User: How does a binder cover greasy side chains on a helix and a strand without stranding the charges around them? That is the problem posed by this site on a putative endonuclease from Bacteroidota.

The target sequence, possibly a single domain, is: MKLFYVYIVECSDKSYYTGFTSNLDKRIVEHNVGTHDNAYTLKRRPVILKWTEQFTDLNPAIAVEKQIKGWSHKKKRHL

The starting nanobody is: QVQLVESGGGLVQAGGSLRLSCAASGRTSSIFLMGWFRQAPGKERDIVAAILLRNGIIYYADSVKGRFTISRDNAKNTVYLQMNSLKPEDTAVYYCNAAYRDPSKDGPSESWGQGTQVTVSS

Co-folded model of the target and the binder:
Amino acid sequence: MKLFYVYIVECSDKSYYTGFTSNLDKRIVEHNVGTHDNAYTLKRRPVILKWTEQFTDLNPAIAVEKQIKGWSHKKKRHL
Amino acid sequence: QVQLVESGGGLVQAGGSLRLSCAASGRTSSIFLMGWFRQAPGKERDIVAAILLRNGIIYYADSVKGRFTISRDNAKNTVYLQMNSLKPEDTAVYYCNAAYRDPSKDGPSESWGQGTQVTVSS
Repeated sequence: MKLFYVYIVECSDKSYYTGFTSNLDKRIVEHNVGTHDNAYTLKRRPVILKWTEQFTDLNPAIAVEKQIKGWSHKKKRHL
Repeated sequence: QVQLVESGGGLVQAGGSLRLSCAASGRTSSIFLMGWFRQAPGKERDIVAAILLRNGIIYYADSVKGRFTISRDNAKNTVYLQMNSLKPEDTAVYYCNAAYRDPSKDGPSESWGQGTQVTVSS
């Protein structure tokens, strides 16, 4: 059974980045070592996991990711 | 704060081996990721290897896979880079890096070591 993760990382400037992955620990390492092709987190290293939710199905995970990306900084901080 | 000190660099012939060490001190319990970067003259600093301290998940750059091994001892204050089958293109200053959580500063921070020179002659 394949698992999917929606996650939020806190960046060095205290901003948040919302993402989606099938391998959470690998993705967190990639953000921090600079091999994930994402200009936002690359410029704001290091990053640390703030929140994650695990899913067994792809479509609900994508829907939640899109919803959380629309949240304000304040709403994400309260997670 | 976290301080890092690298050691183990030097001059070695192609095909040889070296083992780098990085000793961490200070607030070491807050470190969540450690790694090695390298910078050759005229080039940007590039990732070599990293280890996630919580569960030991490891990243290697493609150029070093199968030749280099990152590890740490059980005390979790020191990481190592075993470099085998060295090539002239591995010549660089090698830097240790640690990412850590600092509750007093409310967010993640990082520290770098001073660097240790590795020179591989043909």

Expert: It needs both a close fit and suitable polar partners. The structures and outcomes here come from a structural model, so they are plausible but untested predictions. Numbering is sequential along each chain, with no antibody scheme. Mutations are always in the binder, and the residues they touch are the target's.

User: In CDR3, Arg101 rests on the target's Ile48, while Lys105 has no steady partner. Are arginine 101 to tyrosine and lysine 105 to glycine tolerated without loss of predicted affinity?

Expert: Yes, and predicted affinity even improves. Tyr101 keeps Ile48, packs on Glu10 and hydrogen-bonds to Glu10 and Lys50, while Gly105 only grazes Lys14. The binder's Asp106 also loses an unfavorable approach to Glu10. A ring with a hydroxyl plausibly suits this mixed surface, though either mutation could contribute. This mutant becomes the current lead.

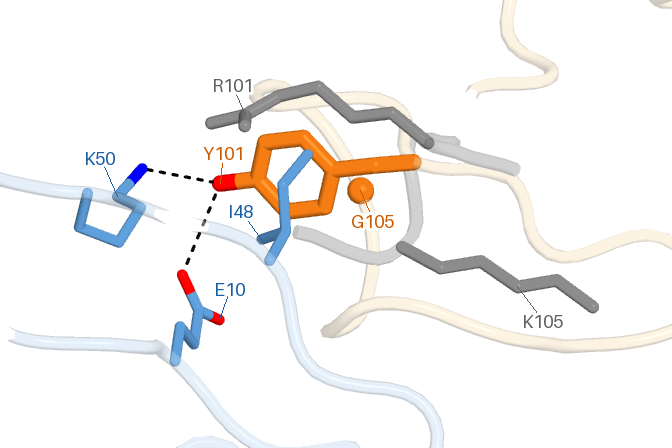
Arginine 101 to tyrosine and lysine 105 to glycine near the target's Glu10, Ile48 and Lys50, with old side chains gray, new ones orange and target residues blue. Dashes in these pictures mark polar contacts in a single prediction; a bond that most other predictions lack is treated as absent in the text.

User: Ala99 in CDR3 touches Pro46, and Gly105 grazes Lys14. Are alanine 99 to leucine and glycine 105 to leucine likely to harm binding?

Expert: Yes, likely harmful. Leu99 adds Asn32 and the Leu105 backbone bonds to Lys14, but the binder's Leu33 loses Asn32 and its Phe32 loses Val47. Leucine at 99 may be long enough to displace its neighbors.

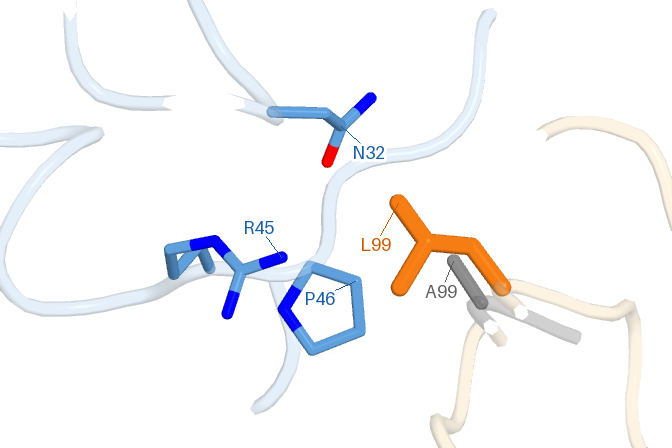
Alanine 99 to leucine beside the target's Asn32, Arg45 and Pro46.

User: Phe32 in CDR1 packs against Val47 and Ile48, and Asn55 in CDR2 hydrogen-bonds to Asp25. I need a binder at least as good as the current lead. Does phenylalanine 32 to tryptophan with asparagine 55 to tyrosine clear that bar?

Expert: No, it is predicted to fall far short. The nanobody docks differently, with Trp32 against Asn32, Arg45 and Pro46, and Tyr55 on Ile48. The original arrangement may have no room for the larger rings.

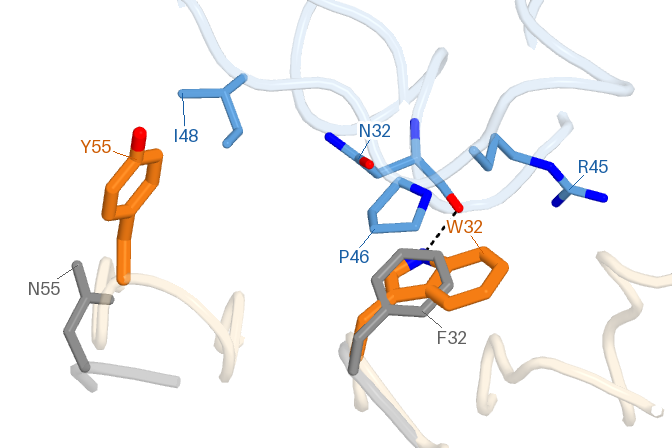
Phenylalanine 32 to tryptophan and asparagine 55 to tyrosine near the target's Asn32, Arg45, Pro46 and Ile48, with the old binder laid onto the new pose.

User: In CDR3, Pro108 nestles against Glu10, Cys11, Ser12, Pro46, Val47 and Ile48. Gly107 skims the first three and Lys14. Do glycine 107 to glutamine and proline 108 to arginine compromise recognition?

Expert: Yes, predicted recognition is severely compromised. No reliable pose emerges, so there are no new contacts to interpret. Losing a compact ring that bridges two target segments is a plausible cause.

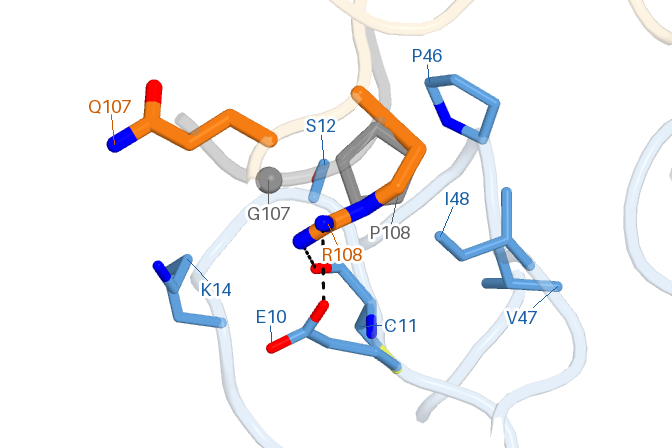
Glycine 107 to glutamine and proline 108 to arginine, with the target's Glu10, Ser12, Lys14, Pro46 and Ile48.

User: Further along, Glu110 forms a salt bridge with Arg45 and touches Pro46. For proline 108 to serine with glutamate 110 to leucine, is predicted binding stronger or weaker?

Expert: Much weaker. Ser108 keeps only Pro46, hydrogen-bonding to its backbone, and Leu110 touches Pro46 without a salt bridge. One hydrogen bond probably cannot replace the proline's broad packing.

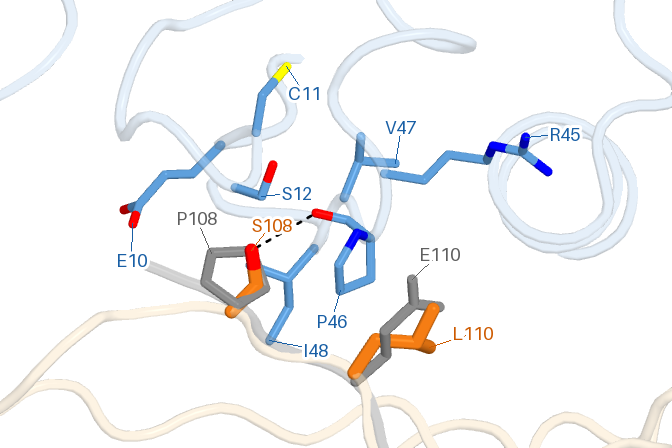
Proline 108 to serine and glutamate 110 to leucine near the target's Glu10, Arg45, Pro46 and Ile48.

User: Tyr101 contacts Glu10, Ile48 and Lys50, and Pro108 spans its two segments. Does the model tolerate tyrosine 101 to proline with proline 108 to threonine?

Expert: No, much of the predicted affinity is lost. The pose shifts, Pro101 has no steady partner, and Thr108 bonds to the backbones of Lys43 and Arg45. CDR3 appears to slide once both rings leave Ile48.

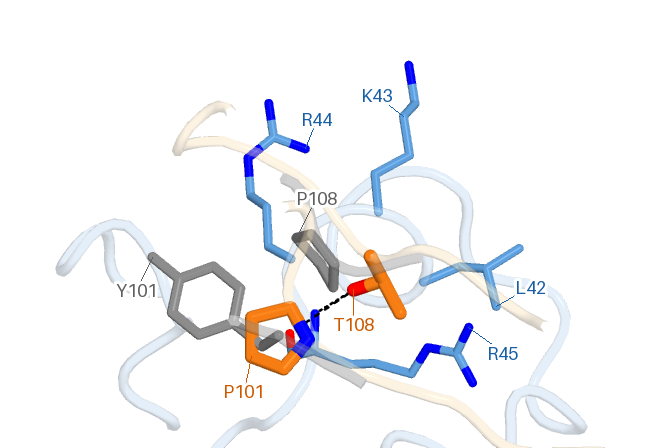
Proline 108 to threonine and tyrosine 101 to proline near the target's Lys43 and Arg45, with the old binder laid onto the new pose.

User: Phe32 lies on Val47 and Ile48, and Leu52 in CDR2 on Asp25 and Val29. Are phenylalanine 32 to leucine and leucine 52 to valine likely to be harmful?

Expert: Yes, likely very harmful. Leu32 retains only Ile48, and Val52 scarcely reaches Val29. Both remain hydrophobic, but these smaller side chains probably leave gaps.

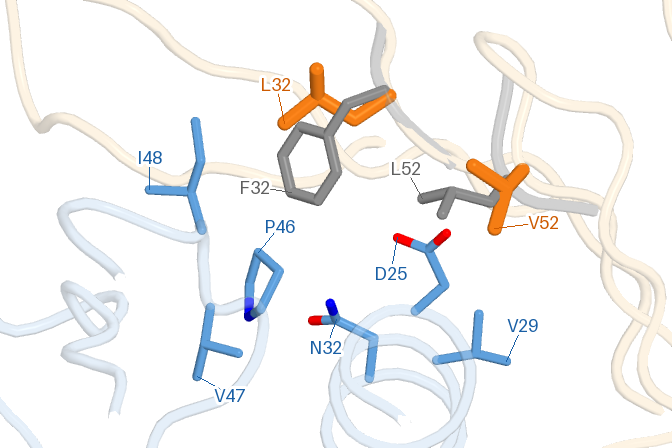
Phenylalanine 32 to leucine and leucine 52 to valine near the target's Asp25, Val29, Val47 and Ile48.

User: Ile57 in CDR2 touches Asp25, and Gly107 skims the stretch around Ser12. Does isoleucine 57 to phenylalanine with glycine 107 to arginine at least match the current lead?

Expert: Yes, and it is predicted to surpass it. Phe57 spreads over Asp25, Lys26 and Val29, while Arg107 packs on Lys14 despite their like charges. The binder's Phe37 gains Val33 and its Tyr59 bonds to Thr35, although Tyr101 loses its hydrogen bonds. Wider coverage of the helix may explain the gain, but neither mutation is isolated. Both carry forward.

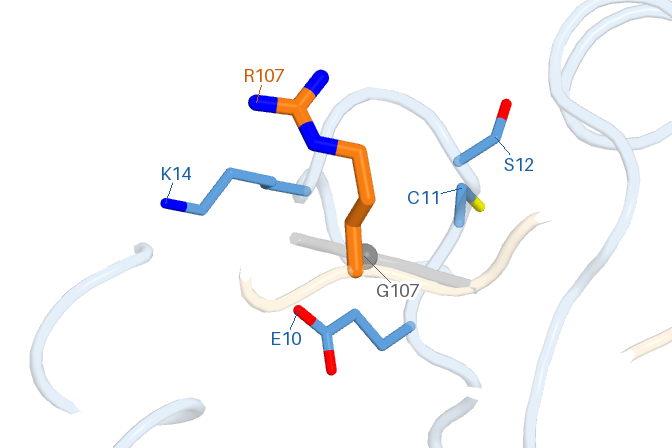
Glycine 107 to arginine beside the target's Glu10, Cys11, Ser12 and Lys14.

User: Asn97 in CDR3 brushes Arg45, and Pro108 still sits between Glu10, Cys11, Ser12, Pro46 and Ile48. Do asparagine 97 to proline and proline 108 to arginine compromise recognition?

Expert: Yes, badly, in the prediction. Arg108 gains a salt bridge with Glu10 but gives up Cys11 and Ser12, and Pro97 has no stable contact. Shape seems to matter more than charge at 108, though Pro97 could also distort the loop's base.

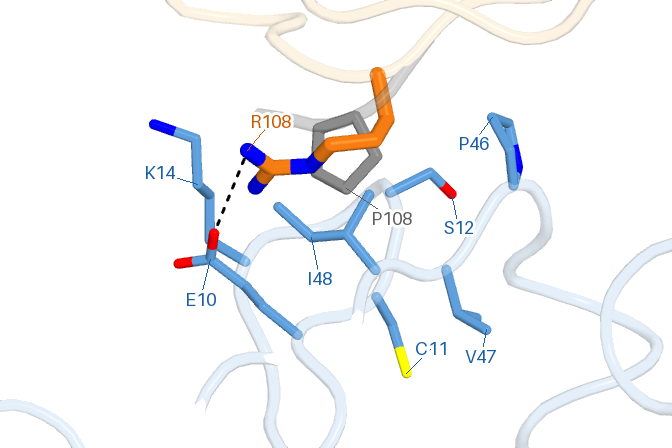
Proline 108 to arginine among the target's Glu10, Cys11, Ser12, Pro46 and Ile48.

User: Asn55 bonds to Asp25, and Arg107 lies against Lys14. Pick the word for asparagine 55 to tyrosine with arginine 107 to histidine: stronger or weaker?

Expert: Weaker, by a wide predicted margin. His107 still packs on Lys14, but Tyr55 hardly meets Asp25, and the binder's Arg54 loses its salt bridge there. That carboxylate is probably left short of partners.

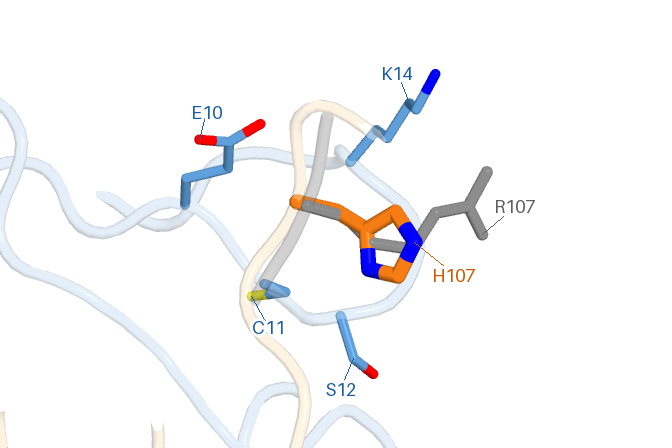
Arginine 107 to histidine near the target's Glu10, Ser12 and Lys14.

User: Ala99 and Glu110 both touch Pro46, and Glu110 pairs with Arg45. Is predicted affinity preserved with alanine 99 to valine and glutamate 110 to aspartate?

Expert: Yes, and it even rises. Val99 touches Pro46 and Ile48, while Asp110 keeps Pro46 without the salt bridge. The binder's Phe32 trades Val47 for Ile28 and Leu49, and its Arg54 also reaches Leu49. Valine may fill space that leucine overfills, though the aspartate could contribute. This is now the current lead.

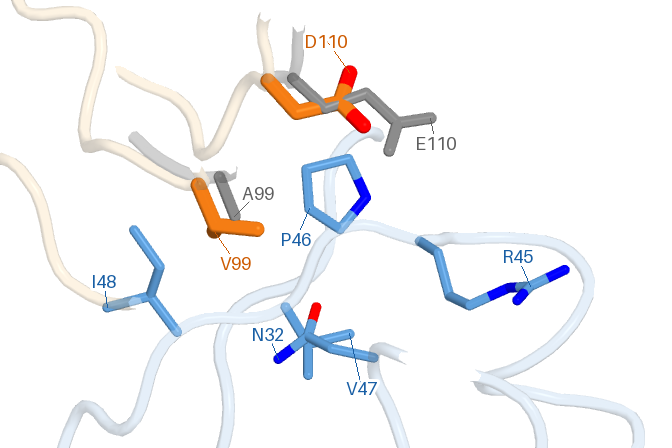
Alanine 99 to valine and glutamate 110 to aspartate near the target's Arg45, Pro46 and Ile48.

User: In CDR3, Tyr100 only grazes Ile48, and Ser109 only grazes Pro46. Are tyrosine 100 to glycine and serine 109 to arginine likely to hurt binding?

Expert: Yes, likely a great deal. The new residues remain peripheral, yet the binder's Val99 loses Ile48, and its Phe32 and Arg54 lose Leu49. The original residues may support the loop's shape.

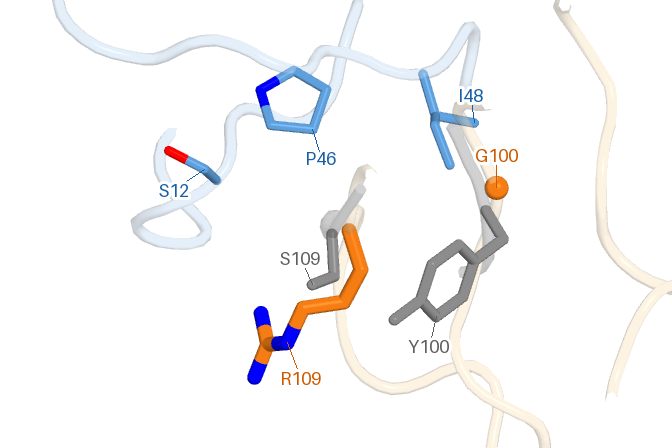
Tyrosine 100 to glycine and serine 109 to arginine near the target's Ser12, Pro46 and Ile48.

User: Phe32 now covers Ile28, Ile48 and Leu49. Arg54 in CDR2 pairs with Asp25 and touches Leu49. Does phenylalanine 32 to valine with arginine 54 to glutamine hold up against the current lead?

Expert: No, it is predicted to fall far below. The pose moves, leaving Val32 on Pro46 and Gln54 bonded to the Leu49 backbone. Giving up both the aromatic packing and the salt bridge probably unseats the binder.

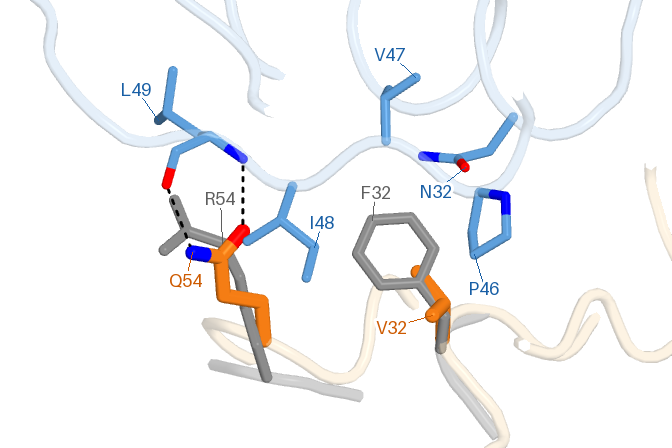
Phenylalanine 32 to valine and arginine 54 to glutamine near the target's Pro46, Ile48 and Leu49, with the old binder laid onto the new pose.

User: Tyr59 in CDR2 packs on Val29 and Val33 and hydrogen-bonds to Thr35, while Tyr100 brushes Ile48. Does recognition suffer with tyrosine 59 to lysine and tyrosine 100 to methionine?

Expert: Yes, it is predicted to suffer greatly. Lys59 touches Val29 and Thr35 but loses Val33 and the hydrogen bond, and Met100 stays marginal. The binder's Phe32 also leaves Ile28 and Leu49. A flexible charged chain probably covers the valines poorly.

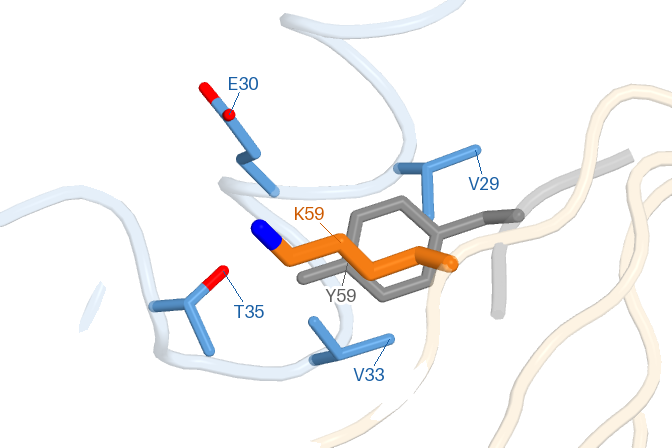
Tyrosine 59 to lysine beside the target's Val29, Glu30, Val33 and Thr35.

User: With Tyr59 on those same partners and Gly105 grazing Lys14, does tyrosine 59 to arginine plus glycine 105 to glutamine give stronger or weaker predicted binding?

Expert: Weaker. Arg59 keeps Val29 and forms a salt bridge with Glu30, and the Gln105 backbone bonds to Lys14. Those gains apparently do not repay the loss of Val33 and Thr35.

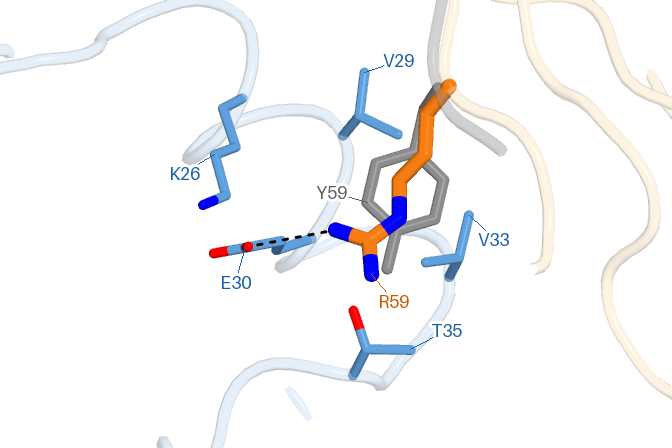
Tyrosine 59 to arginine near the target's Val29, Glu30, Val33 and Thr35.

User: Tyr59 meets the valines and Thr35, and Ser109 brushes Pro46. Are tyrosine 59 to phenylalanine and serine 109 to proline tolerated?

Expert: No, predicted affinity drops sharply. Phe59 keeps the packing but cannot hydrogen-bond to Thr35, and Pro109 hardly touches Pro46. The binder's Phe32 loses Ile28 and Leu49. The missing hydroxyl, a stiffened CDR3 or both could be responsible.

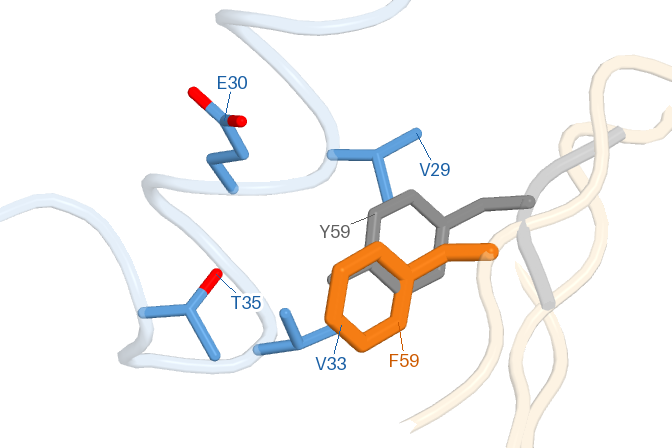
Tyrosine 59 to phenylalanine beside the target's Val29, Val33 and Thr35.

User: Phe57 covers Asp25, Lys26 and Val29, and Arg107 packs on Lys14. Is harm likely from phenylalanine 57 to asparagine with arginine 107 to tyrosine?

Expert: Yes, serious harm is likely. Tyr107 keeps Lys14, and Asn57 hydrogen-bonds to Asp25 but abandons Lys26 and Val29. The binder's Tyr59 loses Val33 and Thr35, suggesting that the ring at 57 helps seat CDR2.

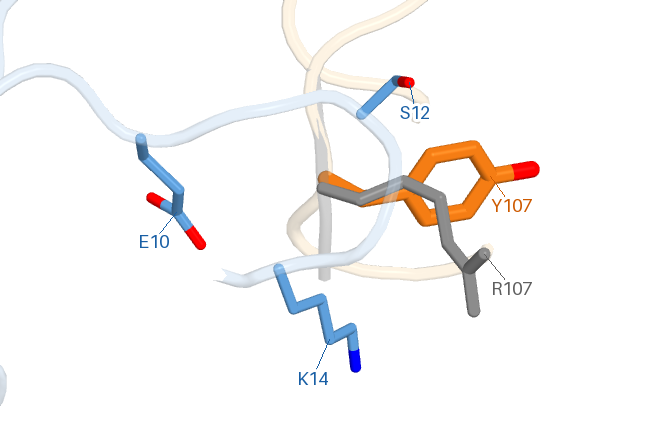
Arginine 107 to tyrosine near the target's Glu10, Ser12 and Lys14.

User: Asp106 in CDR3 skims Glu10 and Lys14, and Arg107 presses on Lys14. Does aspartate 106 to proline with arginine 107 to serine meet the current lead's standard?

Expert: No, it is predicted to fall short. Pro106 has no steady contact, and Ser107 only brushes the surface. The like-charge pairing disappears, but so does the packing on Lys14, which may matter more.

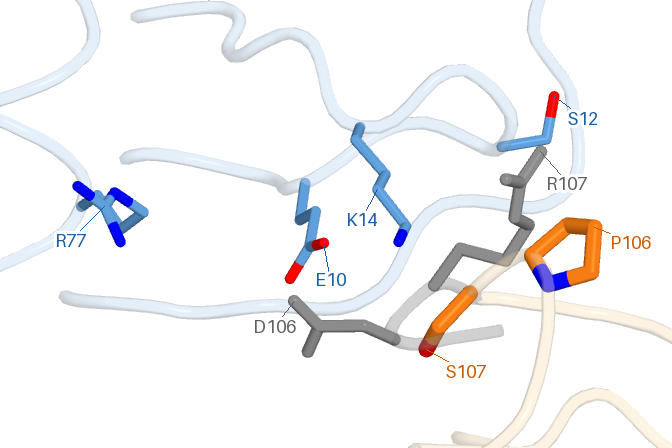
Aspartate 106 to proline and arginine 107 to serine near the target's Glu10, Ser12 and Lys14.

User: Which design is best overall, and what does this target want?

Expert: The best carries Phe57, Val99, Tyr101, Gly105, Arg107 and Asp110. It has a confidently modelled interface and is predicted to bind far better than the start.

Its sequence is: QVQLVESGGGLVQAGGSLRLSCAASGRTSSIFLMGWFRQAPGKERDIVAAILLRNGFIYYADSVKGRFTISRDNAKNTVYLQMNSLKPEDTAVYYCNAVYYDPSGDRPSDSWGQGTQVTVSS

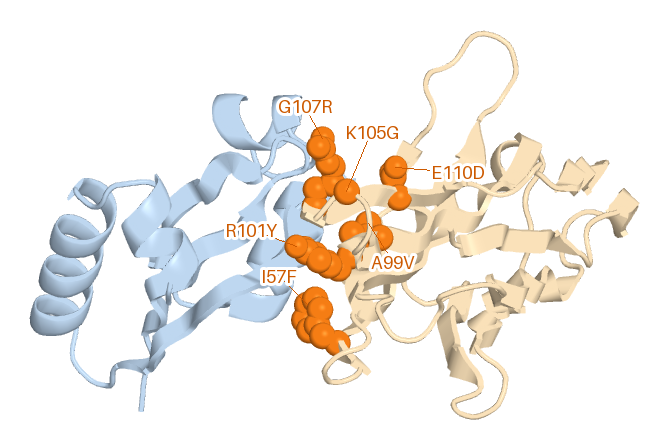
The final complex, with the target pale blue, the binder pale orange and side chains that differ from the start as orange spheres.

Every mutant pairs two mutations, so individual preferences are inferences. Along the target's helix, the predictions favor aromatic cover from the binder's Phe57 and Tyr59 over Val29 and Val33, with a hydroxyl for Thr35. The target's Asp25 is best served by the charge of Arg54 and the small amide of Asn55, with Leu52 packed alongside.

Around the target's Pro46 and Ile48, they favor closely sized hydrophobic groups: phenylalanine at binder position 32, valine at 99, tyrosine at 101 and especially proline at 108. Arginine at 107 is accommodated against Lys14 despite its charge.

They disfavor resizing Phe32, replacing Pro108, and trading broad packing for an isolated hydrogen bond or salt bridge. They also argue against treating the binder's Tyr100 and Ser109 as free positions, since residues that scarcely meet the target may hold the others in place.